Mutating a minibinder against a glyoxalase-like domain protein

The target is a glyoxalase-like domain protein from Planctomycetota.

Target sequence: MKLHHIGVPVKEKMPDMMNFEPIKCWATDPETTPGRVEYLFFEPGSPITEPVTSVPHLAYRVDNFQEAIQGKQCVVGPMEVVPGLWIGFFWEDGNLIEYHEVPKA

Starting binder: HKGMTKEERREERERLIRKLRMLIRFFYELQVFYPSQTQIFEEAIDEAARAGDEEKRRRLAEQYEDFIEKMEEALPSMVREMIRLIREIRELE

All structures and binding effects described here are computed predictions, not measurements.

Problem: Is the M22R/Q37K variant predicted to be a poorer binder than the starting design?

Solution: Yes, far poorer. Originally, binder M22 rests against target M14 and binder Q37 hydrogen-bonds to target N95. The variant cannot be placed reliably. Positive charge may suit these neutral partners badly, but neither mutation is tested alone.

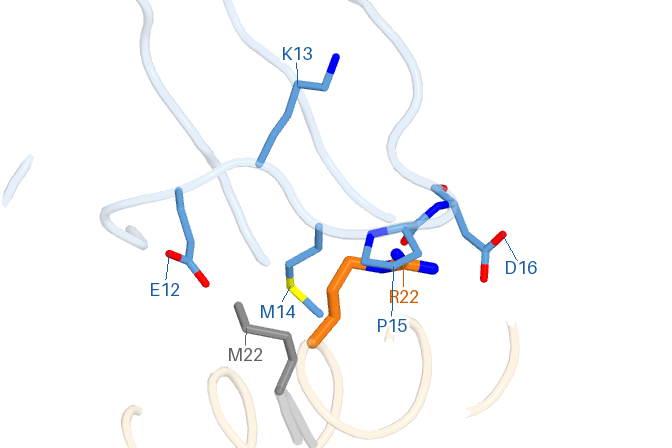
M22R overlaid on the earlier pose, with the old side chain gray, the new one orange and target residues E12 to D16 blue. Only one of the repeated predictions is pictured each time, with dashes for its possible hydrogen bonds; a bond that most other predictions lack is treated as absent in the text.

Problem: Is K70A a gain, a loss or neutral for predicted binding?

Solution: A gain, and it becomes the running best. On the binder's second helix, the lysine lay against target L3, whereas alanine meets target G35. Binder D66 gains salt bridges to target K2 and R36, perhaps because a competing positive charge is gone.

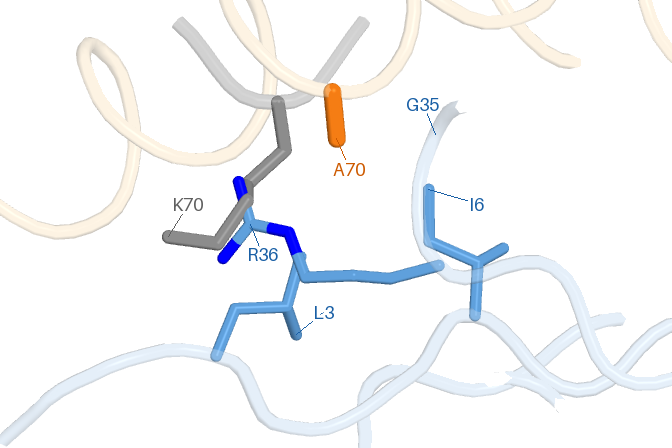
K70A beside target L3, I6, G35 and R36.

Problem: What happens to affinity when A74R is introduced?

Solution: Predicted affinity falls sharply. Alanine only grazed the target, while arginine presses on target T33, P34 and V37 and hydrogen-bonds to Y39. However, binder D66 loses its bridge to target R36, suggesting that added bulk here disturbs a more valuable contact.

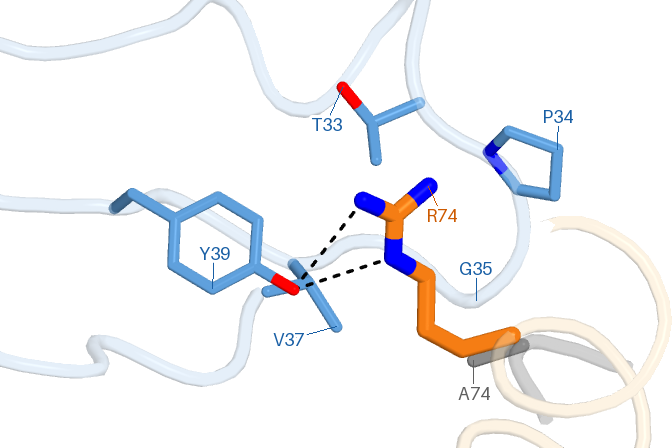
A74R with target T33, P34, V37 and Y39.

Problem: Is D66L/A74L expected to enhance or reduce affinity?

Solution: It is expected to reduce it greatly, and no dependable pose emerges. Leucine cannot reproduce binder D66's salt bridges or its side-chain hydrogen bond to the target's L3 backbone. Enlarging binder position 74 may also contribute.

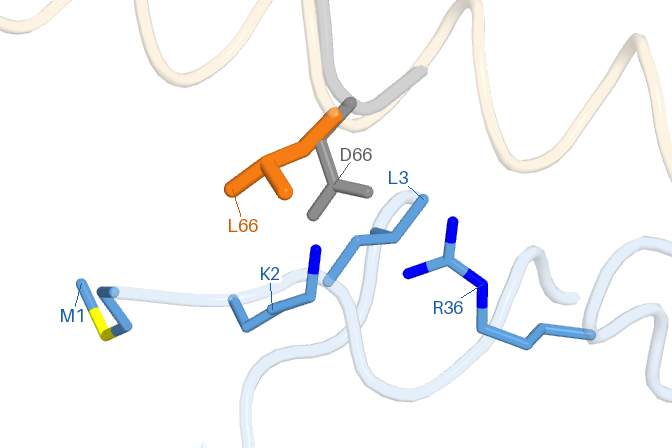
D66L overlaid on the earlier pose, near target K2, L3 and R36.

Problem: Is the F33Y variant a poorer binder than the running best?

Solution: No, it is predicted to be about equivalent, and is not kept. Either ring on the binder's first helix sits against target I6 and P56, so the hydroxyl seems to add little.

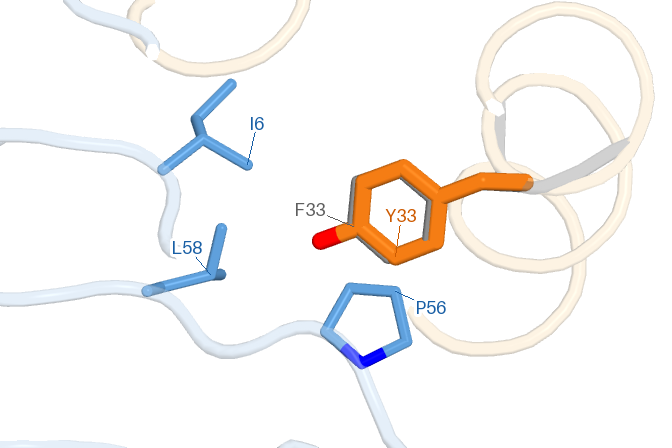
F33Y with target I6, P56 and L58.

Problem: Is R25V/Q37N/Q63F a gain, a loss or neutral?

Solution: A large predicted loss. Beforehand, binder R25 pairs with target E12, binder Q37 hydrogen-bonds to target N95, and binder Q63 leans on target Y60. With no trustworthy model of the new complex, the cause stays unresolved.

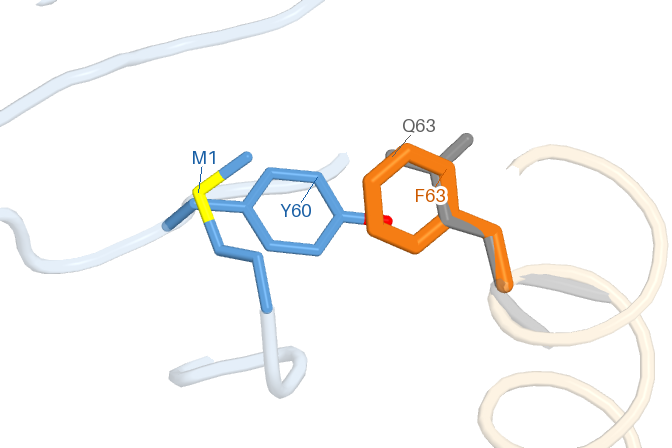
Q63F overlaid on the earlier pose, near target M1 and Y60.

Problem: What happens to affinity with A70E/A74S?

Solution: Modelled affinity falls. Glutamate trades alanine's contact with target G35 for target L3 and I6, while serine settles against G35. Binder D66 again loses target R36. A carboxylate beside hydrophobic side chains may be part of the cost.

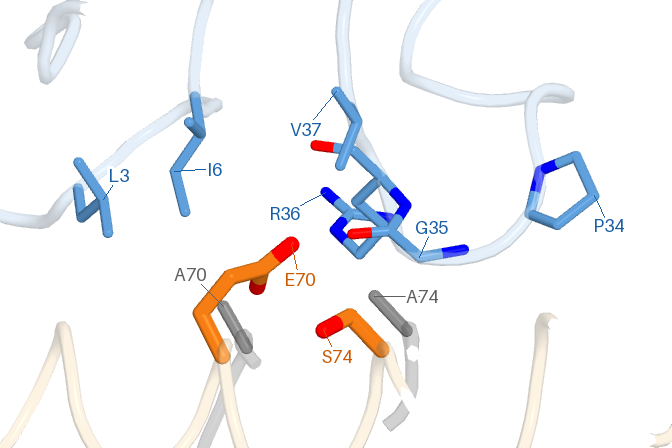
A70E and A74S with target L3, I6, G35 and R36.

Problem: Is K19E/F33Y/I40R expected to enhance or reduce affinity?

Solution: It is expected to reduce it. Binder position 19 loses a faint contact with target D16, and the tyrosine keeps target P56 but not I6. Arginine merely brushes target G94, where isoleucine packed. Since F33Y alone was neutral, the other mutations or the combination probably matter.

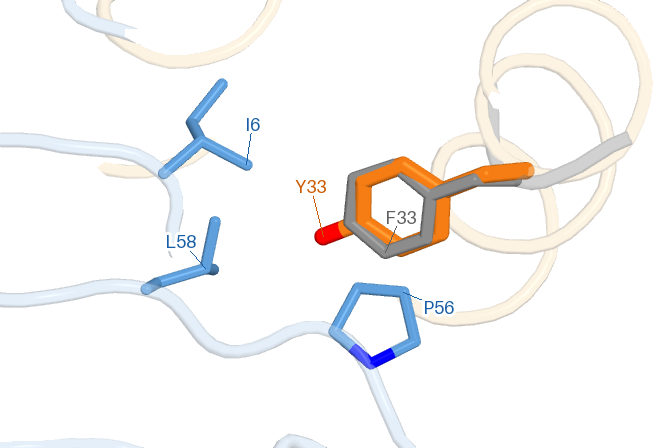
F33Y in the triple variant, beside target I6, P56 and L58.

Problem: Does the I40V/E69D variant bind more poorly than the running best?

Solution: No, predicted binding is about the same, and the running best stands. Valine still covers target G94, and aspartate gives up only glancing contacts with target K2 and R36. Binder D66 loses its bridge to target K2 without evident cost.

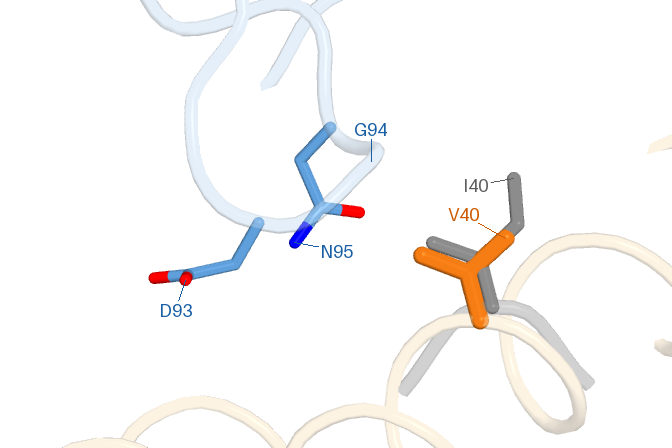
I40V beside target D93, G94 and N95.

Problem: Does A44L/E73D count as a gain, a loss or neutral?

Solution: A large loss in computed binding. Leucine reaches target D93 more fully than alanine did, but binder I40 leaves target G94. Meanwhile, the shorter aspartate largely withdraws from target P34 and G35. Either disturbance could be responsible.

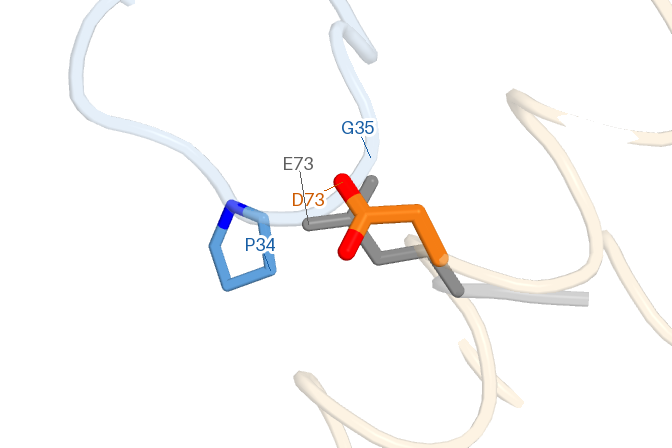
E73D with target P34 and G35.

Problem: What happens to affinity when E29V, Q37N and Q63M are introduced?

Solution: Predicted affinity rises, and all three join K70A in the running best. The contacts hardly explain why: valine still skims target V8, asparagine keeps the hydrogen bond to target N95, and methionine stays on target Y60. Q37N also appeared in the sixth step, so its companions there now look more suspect.

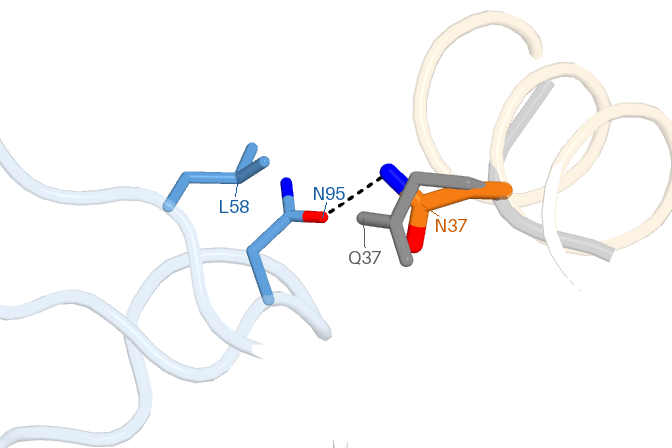
Q37N beside target L58 and N95.

Problem: Is F26D/F41K/E73D expected to enhance or reduce affinity?

Solution: A steep reduction is expected, with no convincing bound arrangement. Binder F26 had covered target V10, M14 and Y39, and binder F41 target L58. Charges probably suit these hydrophobic surfaces poorly, and shortening binder E73 may add to the damage.

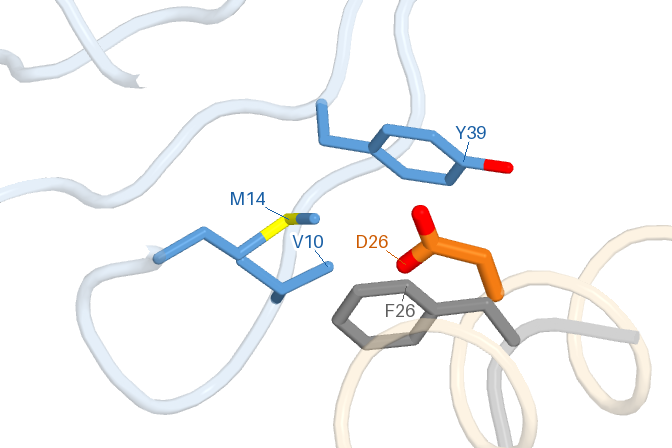
F26D overlaid on the earlier pose, near target V10, M14 and Y39.

Problem: Is the F41R/D66L/A70M variant a poorer binder than the running best?

Solution: Yes, it is predicted to be much poorer, and its placement is uncertain. It removes the ring on target L58 and the acid bridging target K2 and R36, and adds bulk beside target G35. Any of these could hurt.

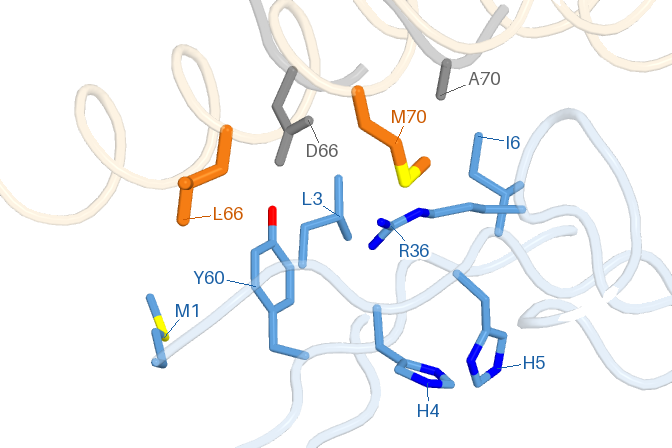
A70M and D66L with target M1, L3, I6, R36 and Y60.

Problem: Is M22R/L30K/E69S a gain, a loss or neutral?

Solution: A heavy predicted loss, without a reliable pose. Binder M22 had rested on target E12 and M14, while binder L30 and E69 made only light contact. M22R is again suspect, but so is a lysine near the target's hydrophobic V8 and V37.

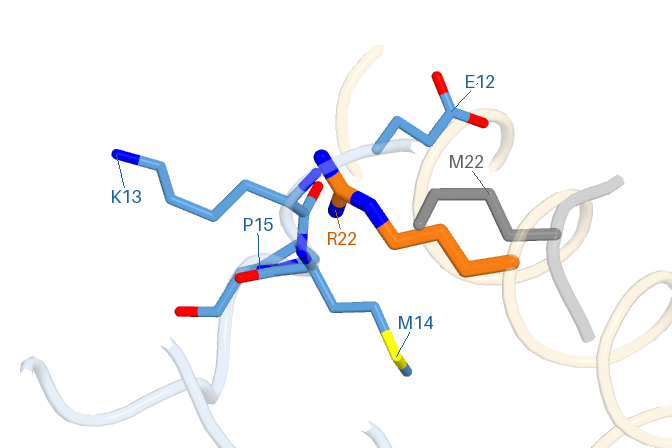
M22R overlaid on the earlier pose, near target E12 to P15.

Problem: How does affinity respond to F33Y/A44I/S77D?

Solution: Computed affinity drops sharply, and the binder finds no clear position. F33Y was tolerated alone, which points toward added bulk near target D93 or the charge replacing binder S77 against target P34.

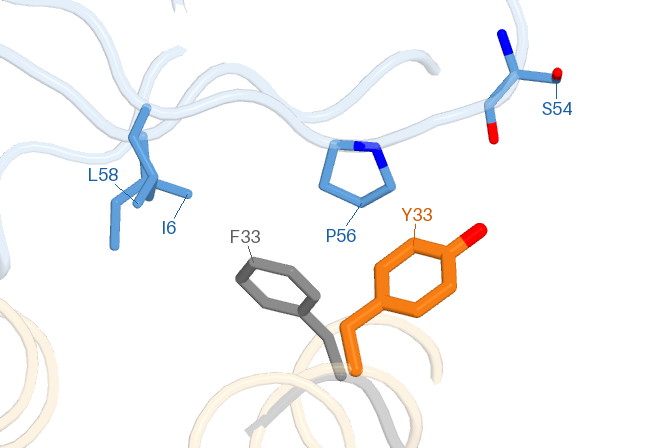
F33Y overlaid on the earlier pose, near target I6, S54, P56 and L58.

Problem: Is K19Y/F41N/A70M expected to enhance or reduce affinity?

Solution: It is expected to reduce it greatly. Binder position 19 makes no lasting contact either way. Asparagine lets go of target L58, and methionine moves from target G35 onto L3, H5, I6 and R36. The binder shifts, pulling its F26 off target V10 and M14, so the new packing may really be crowding.

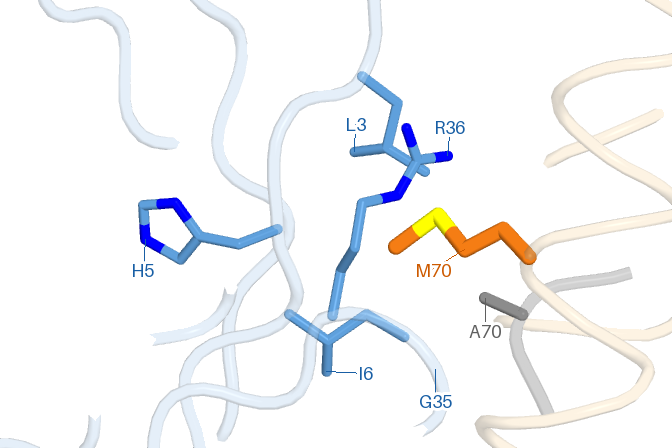
A70M with target L3, H5, I6, G35 and R36.

Problem: Is the F26L/L30F/R59K variant a poorer binder than the running best?

Solution: No, it is modelled as roughly equivalent, and is not adopted. Leucine keeps target Y39 but loses V10 and M14, while the new phenylalanine engages target V8 and V37, possibly compensating. Lysine forfeits arginine's bonds to target E92 and Y99 and sits near the like-charged target K72.

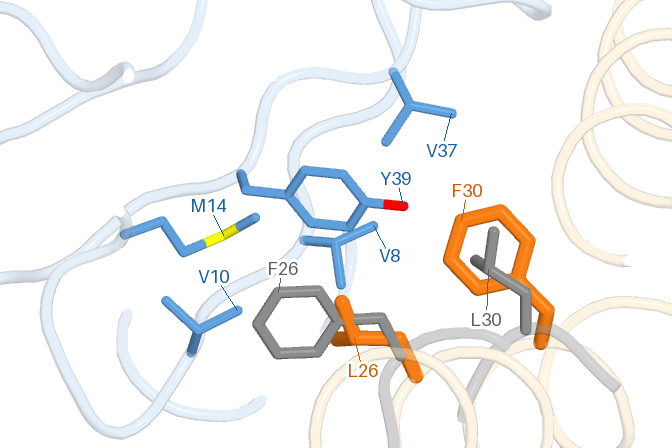
F26L and L30F with target V8, V10, M14, V37 and Y39.

Problem: Is F41Y a gain, a loss or neutral?

Solution: A large predicted loss. Tyrosine lies against target L58 just as phenylalanine did, so the contacts do not explain it. Burying a polar group may be costly here, which would also fit the variants carrying lysine, arginine or asparagine.

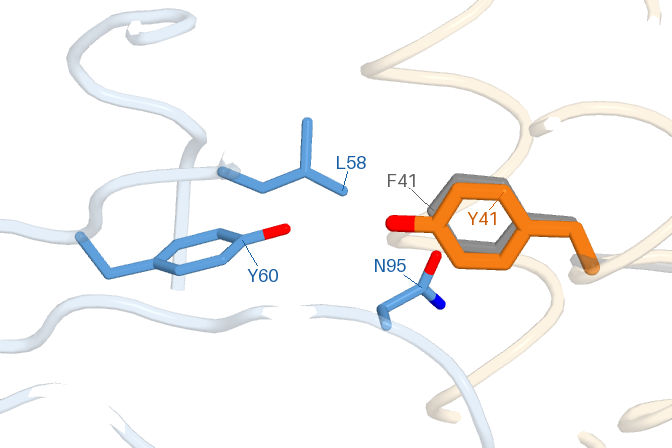
F41Y beside target L58, Y60 and N95.

Problem: What happens to affinity with F26P/Q31N?

Solution: Predicted affinity rises, and both mutations are kept. Proline retains only target Y39, but binder V29 and L30 now pack against target P56 and V8, respectively. Binder R25 trades its bridge to target E12 for packing against target K11. Proline may let the first helix settle differently, though Q31N, which makes no stable contact, cannot be ruled out.

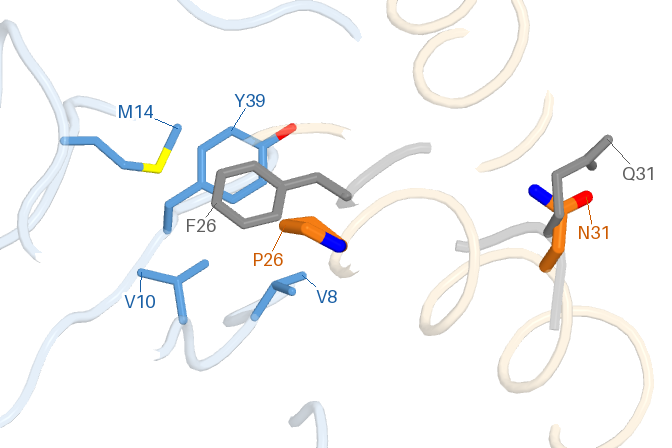
F26P and Q31N with target V8, V10, M14 and Y39.

The overall best design carries F26P, E29V, Q31N, Q37N, Q63M and K70A, and is predicted to bind far better than the start, with a confidently modelled interface.

Final binder: HKGMTKEERREERERLIRKLRMLIRPFYVLNVFYPSNTQIFEEAIDEAARAGDEEKRRRLAEMYEDFIEAMEEALPSMVREMIRLIREIRELE

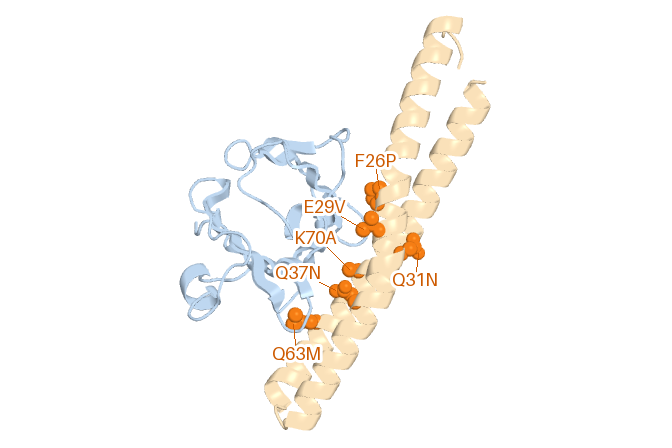
The final complex, with the target pale blue, the binder pale orange and the mutated side chains as orange spheres.

The predictions favor a hydrophobic binder face over the target's strands, flanked by polar contacts. Binder F33, F41 and F67 gather on target L58, and binder M22, M63 and M71 cover target M14, Y60 and I6, respectively. Binder position 41 favors phenylalanine, whereas 33 tolerates tyrosine, 40 tolerates valine, and 26 can be leucine or proline in the combinations tried.

At the edges, the favored binder has aspartate at 66 for target K2 and R36, an amide at 37 for target N95, and alanines at 70 and 74 with glutamate at 73 along the target's P34–G35 loop. The clearest mutations to avoid are F41Y and A74R. With less certainty, because they come from combined mutations, the predictions also disfavor charge at binder positions 22, 26, 40 and 41, bulk at 44 and 70, shortening E73 and losing D66.